How does a binder grip a site where long, charged arginines stand among small serines and threonines, on strands and loops whose backbone also seeks hydrogen bonds? Any polar group it covers loses water and needs a new partner. That is the problem posed by a GSKIP domain-containing protein from Agaricomycetidae.

The target, possibly one domain of the protein: MSTSFYHTELSKALSEQAFGLARFDICRSSSPHEATASVTLLEGRTIRITLTARGYQVRTASTDEDQIFESIEGLLQAVSPAYEGRRREALFSRLRSLS

The starting design, a helical minibinder of 94 residues: MKKVIELLEEIIELLEDIIKNNSEESKDKVVDVAEELMYEVEEAKEKGEKISEEDFRLVDDIYEMLVADSDNYTLEMYQIDYNDLKKILKKLKQ

Structure prediction before any mutation:
């Protein structure tokens, strides 16, 4: 059994963004070319994210529009207003604790 | 390939029933049919039949998610699977 580069990268990216997510589950499929996760946003919506060499592709229940993002942060900012609020709150909290 | 199409049609009908009626019977059955579908797409791929690597991986991902977390599957997740599988079926019927 091998964990692909994309599986490791997607897992790391989503774990780093956990403050802004309700939940995520990463498929264990071993493909050297892609990894896929099911992500529940703070808004309660579920999306699918596939990471390939082209970037982060998002699918939603309400559209078959396939957008590709270069970063997980850009993707989450585009689909989850609540994520941006949590990111700002986390930053302000860290700045307060340093001062 | 004919069996793959039949199973895709069956799964899509089950997903419609789940989305429309929240059918627990269909939620149980869709897992069984997805397992059969996975077996048939693997055989079709080995025979060199027309299923792209992208579509094969998508079926594999859907199957794994259905098996791993069936008790916590939301209607949105079933809807995403429905949308994805309809796209695959449309390609195979062309």
């Amino acid at each position: 059994m091998s964990t692909s580069f994309y599986h490791t990268e997607l897992s790391k990216a989503l774990s780093e963004q956990a403050f802004g997510l309700a939940r995520f589950d990463i498929c264990r499929s071993s493909s050297p070319h892609e990894a896929t996760a099911s992500v529940t946003l703070l808004e309660g919506r579920t999306i699918r994210i596939t990471l390939t060499a082209r970037g982060y592709q998002v699918r939603t229940a309400s559209t078959d529009e396939d957008q590709i993002f270069e970063s997980i942060e850009g993707l989450l900012q585009a689909v989850s207003p609540a994520y941006e609020g949590r990111r700002r709150e986390a930053l302000f909290s860290r700045l307060r604790s340093l001062s | 390939m004919k069996k793959v199409i039949e199973l895709l049609e069956e799964i899509i009908e089950l997903l419609e029933d789940i989305i429309k009626n929240n059918s627990e019977e269909s939620k149980d059955k869709v897992v069984d049919v997805a397992e059969e579908l996975m077996y048939e797409v693997e055989e079709a791929k080995e025979k060199g039949e027309k299923i792209s690597e992208e579509d094969f991986r998508l079926v594999d991902d859907i199957y794994e998610m259905l098996v791993a977390d069936s008790d916590n599957y939301t209607l949105e997740m079933y809807q995403i699977d429905y949308n994805d599988l309809k796209k695959i079926l449309k390609k195979l019927k062309q």

Every verdict on binding comes from scoring a predicted interface, so structures and outcomes alike are computed, not measured.

## Alanine 68

What does A68→Q do in the binder's third helix? It gives a better predicted binder and becomes the running best. Alanine has no lasting contact, whereas glutamine hydrogen-bonds to the backbone of target I26 and R28 and rests against C27 and R28. That reach probably outweighs contacts lost elsewhere, including a hydrogen bond from binder Y73 to target R48.

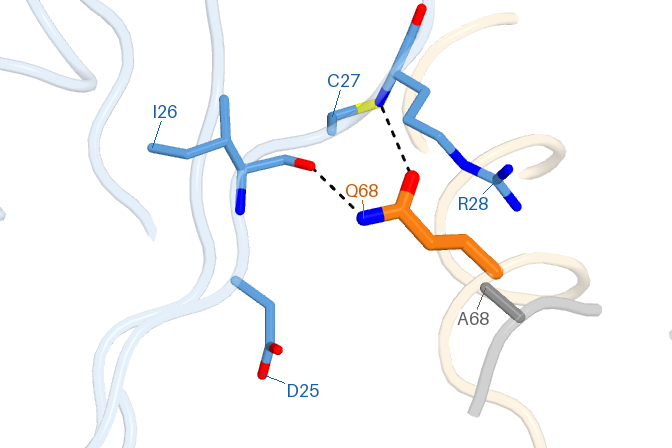
A68→Q near target I26, C27 and R28, with the old side chain gray, the new one orange and target residues blue. Dashes in these pictures mark polar contacts in a single prediction; a bond that most other predictions lack is treated as absent in the text.

## Positions 65, 68 and 79

How do M65→K, Q68→F and Q79→E fare together? They are far inferior by the score, and the binder cannot be placed reliably. Phenylalanine cannot make glutamine's hydrogen bonds, and lysine may be repelled by target R48, but neither effect is isolated.

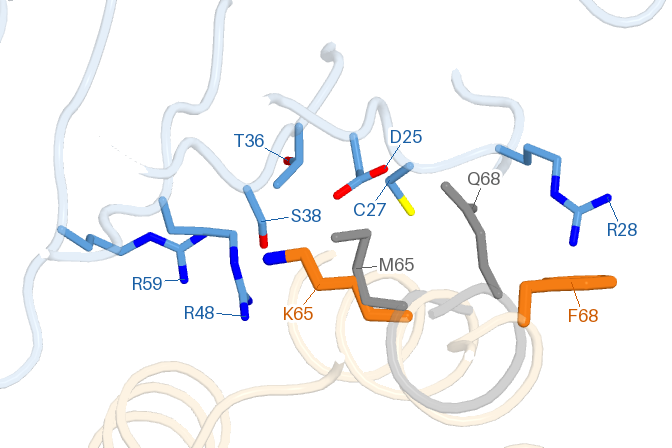
Q68→F and M65→K, overlaid on the earlier pose, near target C27, R28 and R48.

## A lysine and two rings

Is there anything to gain from R57→K, D60→F and M77→W? The set is expected to hurt. Lysine and phenylalanine both meet target S29, and tryptophan extends from T46 to I47 and R48. However, the binder shifts, and its Q68 loses target I26 and C27, which may cost more than the rings supply.

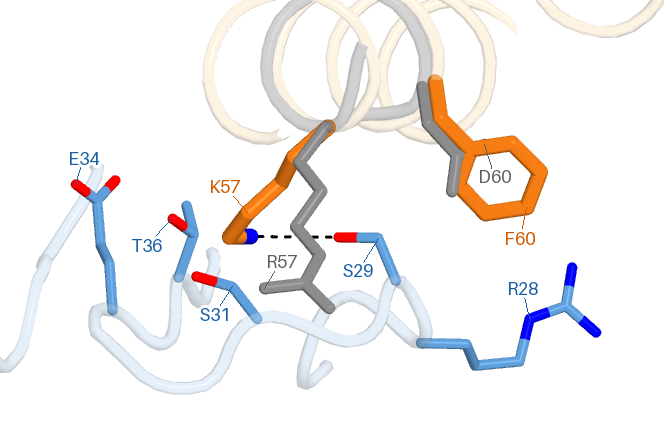
R57→K and D60→F near target S29, S31 and E34, with the old binder overlaid on the new pose.

## The loop and fourth helix

What about N72→H, I80→L and D84→E? This candidate is a much poorer predicted binder. Histidine gains a hydrogen bond to target R23, leucine trades target I47 for R59, and glutamate keeps the salt bridge to R59. These modest differences do not explain so large a drop.

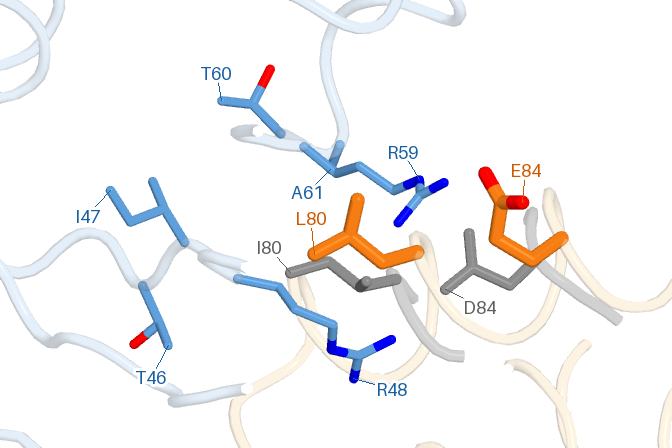
I80→L and D84→E beside target I47, R48 and R59.

## Along the third helix

What follows from D61→V, M65→L and D69→G? The candidate is superior by the score, and all three changes carry forward. Valine rests on target T36, giving up aspartate's hydrogen bonds, while leucine keeps target C27 and exchanges S38 for R48. Glycine has no steady partner. The removed aspartates lay near target E34 and D25, so reduced repulsion may contribute.

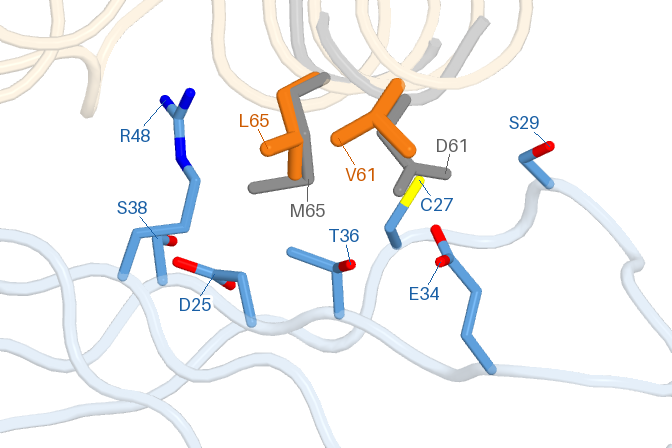
D61→V and M65→L among target C27, E34, T36 and R48.

## Positions 76, 80 and 83

How does the fourth helix take E76→M, I80→Q and N83→H? They are predicted to be very harmful, leaving no trustworthy model of the complex. Previously, isoleucine lay against target R48 and T60, and asparagine bonded to the backbone of target A61. A polar replacement for the first and a ring for the second plausibly disturb both.

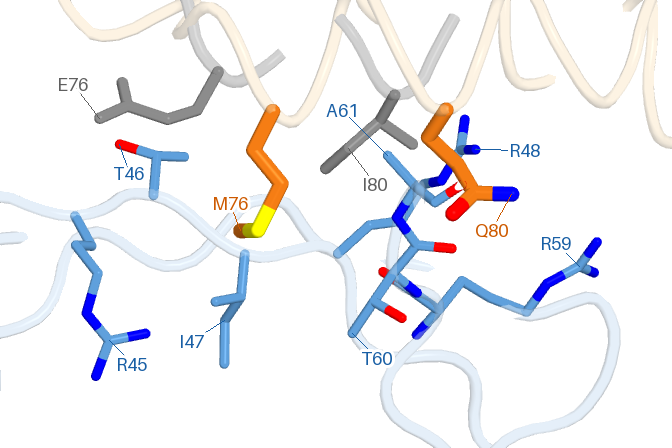
I80→Q and E76→M near target T46, R48, T60 and A61.

## Leucine 65

Does the single carbon removed by L65→V matter? The change is expected to hurt greatly. Leucine spans target C27 and R48, but valine meets only S38. The binder moves, and its Q68 loses the bond to target I26. Since methionine also reaches C27, length seems to matter here as well as nonpolar character.

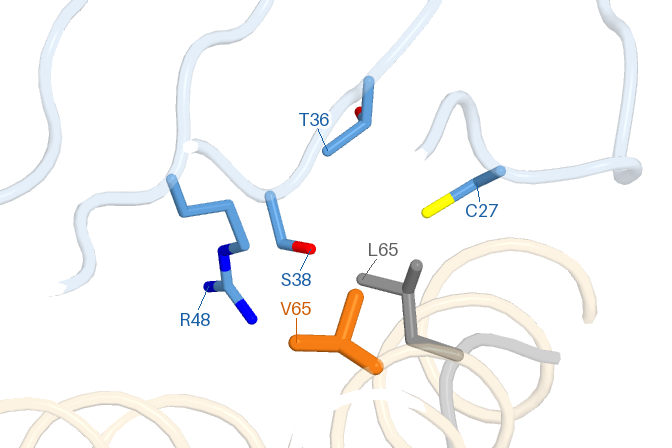
L65→V amid target C27, T36, S38 and R48.

## Three changes of charge

Where do E46→K, Q79→E and D84→A lead? To a far poorer predicted binder, with no dependable placement. Binder E46, in the second helix, had no steady contact, and Q79 leaned on target A61. Alanine cannot keep the salt bridge to target R59, making it a reasonable but unproven suspect.

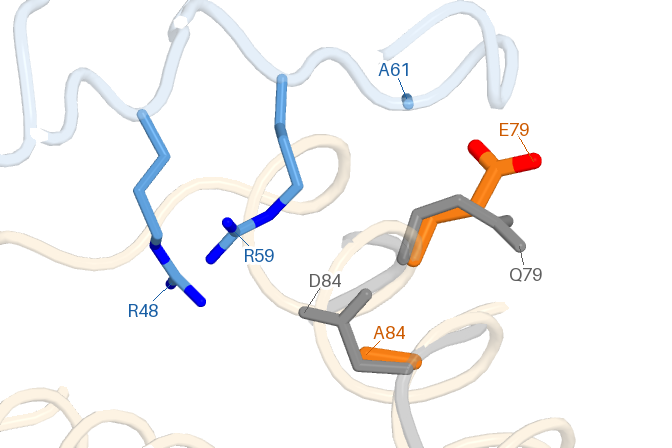
D84→A and Q79→E, set on the earlier pose, near target R48, R59 and A61.

## Positions 64, 84 and 87

And if the changes are E64→K, D84→E and K87→S? The result is greatly inferior by the score, and its arrangement is uncertain. Binder E64 lay against target S29, and a lysine there may be unwelcome near the target's arginines. Both candidates carrying D84→E fare badly, though neither tests it alone.

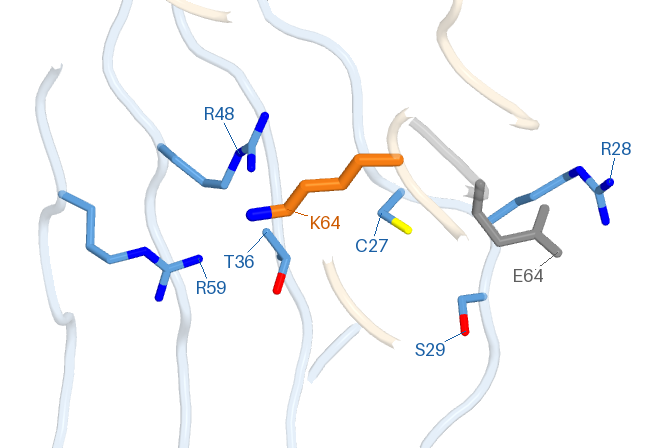
E64→K, placed on the earlier pose, near target R28, S29 and R48.

## Histidine at 57

What does R57→H do alone? It is predicted to be harmful. Arginine only grazes target S31 and E34 in the running best, while histidine hydrogen-bonds to S29 and E34, and binder E64 gains bonds to the target backbone. Yet binder Q68 loses its bonds to target I26 and R28, apparently a poor exchange.

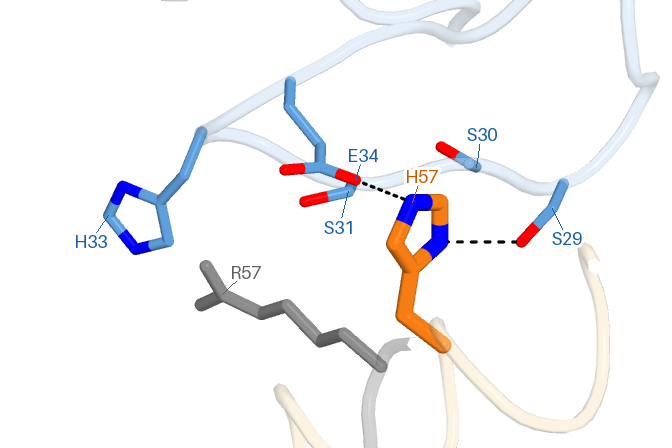
R57→H beside target S29, S31 and E34.

## Glycine 69

What happens when G69→D restores the starting residue? It is predicted to be harmless, scoring about the same, and the running best keeps glycine. Aspartate again sits against the like charge of target D25, with little apparent cost. The earlier gain therefore probably comes from D61→V, M65→L or both.

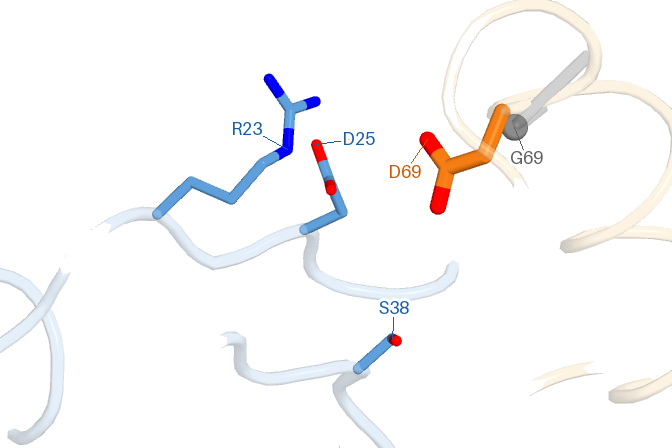
G69→D near target R23, D25 and S38.

## Glutamine at 57

How does R57→Q compare with the running best? It is far inferior by the score. Glutamine touches target S31, and elsewhere binder M77 leaves target S38. Losing positive charge near target E34 might matter, but the candidate with lysine here also falls behind, and the contacts leave the size of this loss unexplained.

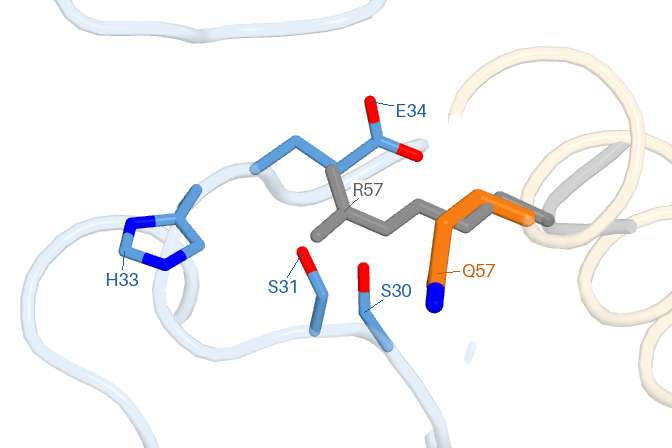
R57→Q next to target S31, H33 and E34.

## Glutamate 76

What comes of E76→D, the same charge on a shorter side chain? It is expected to help and joins the running best. Glutamate touched only target A61. Aspartate keeps that contact, settles against target T46 and hydrogen-bonds to its backbone, while binder I80 regains target I47. The shorter acid may seat the fourth helix more snugly against this strand.

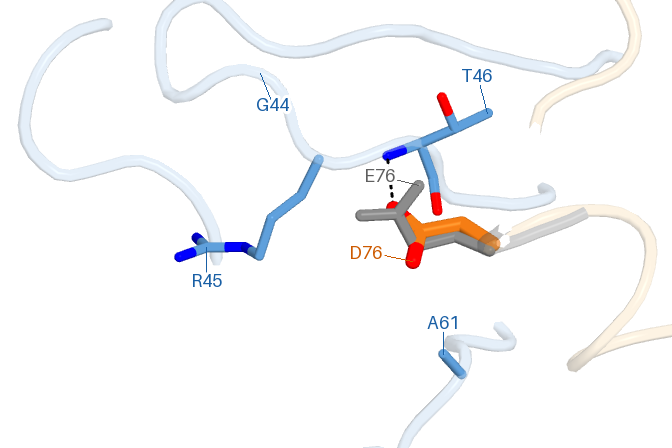
E76→D beside target R45, T46 and A61.

## Glutamine 68

In this altered setting, what is the effect of Q68→A? It makes a poorer predicted binder. The backbone bonds to target I26 and R28 vanish, along with the packing against C27 and R28. Nothing else changes, which supports a direct contribution from glutamine.

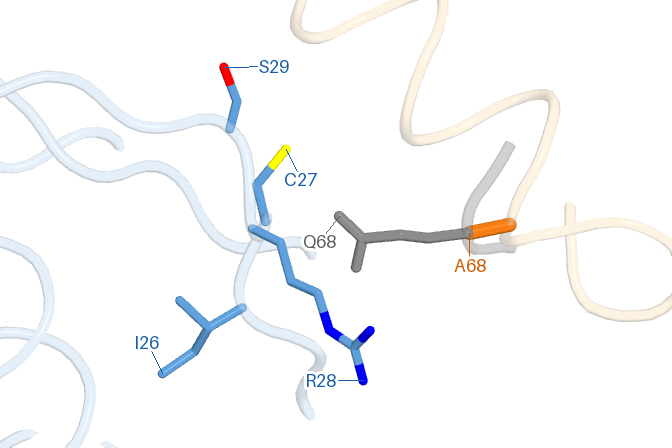
Q68→A facing target I26, C27 and R28.

## Positions 60, 68 and 84

How about D60→P, Q68→G and D84→T? Together they are expected to hurt severely, and no convincing complex emerges. They remove the side chains that bond to target S29, to the backbone of I26 and R28, and to R59. Proline and glycine may also destabilize the third helix.

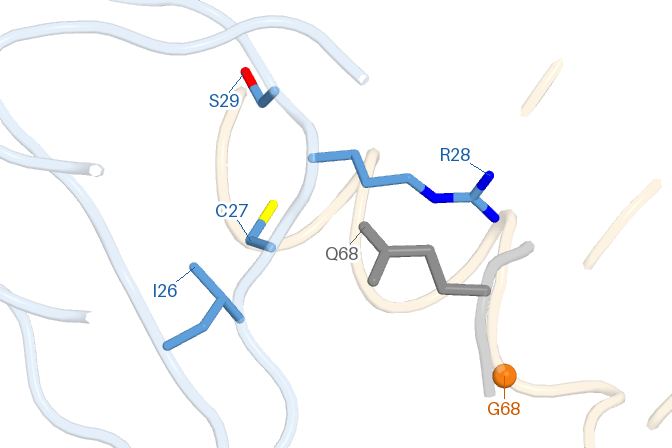
Q68→G, superimposed on the earlier pose, near target I26, C27 and R28.

## Aspartate 76

What does the target make of D76→Y? The change is predicted to be highly harmful, and the binder's position becomes uncertain. Aspartate fitted against target T46 and A61. A bulky ring probably cannot reproduce its backbone bond in that space, consistent with the longer glutamate also scoring below aspartate.

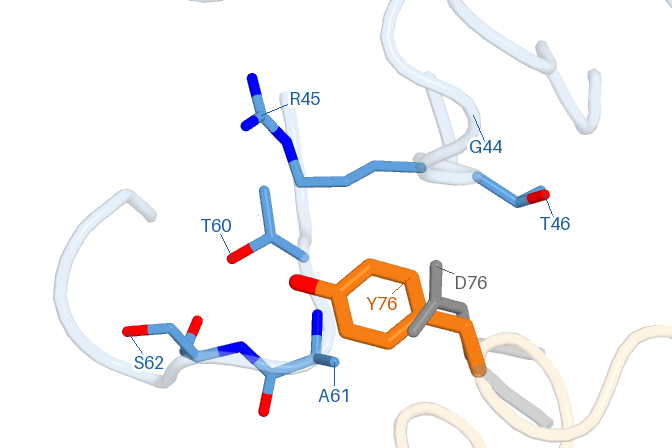
D76→Y, laid over the earlier pose, near target R45, T46 and A61.

## What the target wants

The overall best is the candidate that adds E76→D to A68→Q, D61→V, M65→L and D69→G. It is a far better predicted binder than the start, with a confidently modelled interface.

Its sequence: MKKVIELLEEIIELLEDIIKNNSEESKDKVVDVAEELMYEVEEAKEKGEKISEEDFRLVDVIYELLVQGSDNYTLDMYQIDYNDLKKILKKLKQ

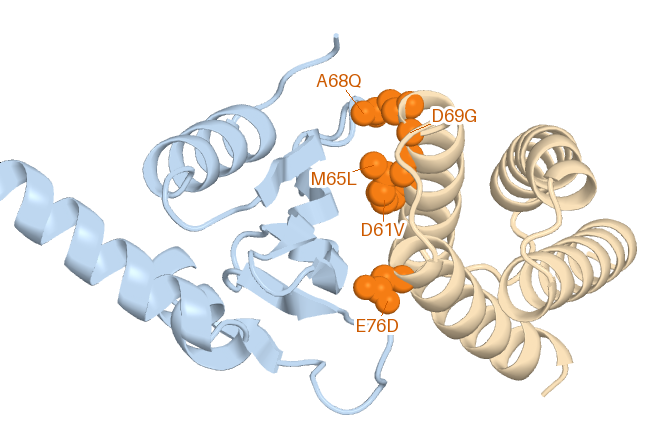
The final complex, with the target pale blue, the binder pale orange and side chains that differ from the start as orange spheres.

On the binder's third helix, the predictions favor glutamine at 68, bonding to the backbone of target I26 and R28. Nearby they favor a nonpolar pair, valine at 61 over target C27 and T36, and leucine at 65 reaching C27 and R48. Arginine is the preferred residue tried at 57, where it pairs with target E34 in the final model. Binder position 69 accepts glycine or aspartate.

On the fourth helix, they favor a short acid at 76 for the backbone of target T46. The best design also keeps binder I80 against target I47 and R48, binder N83 bonded to the backbone of target A61, and binder D81 and D84 paired with target R48 and R59, although none of these is tested alone.

The predictions argue against shortening binder position 65 to valine, putting a bulky ring at 76, replacing the arginine at 57, or gaining new contacts at the expense of the backbone bonds made by Q68.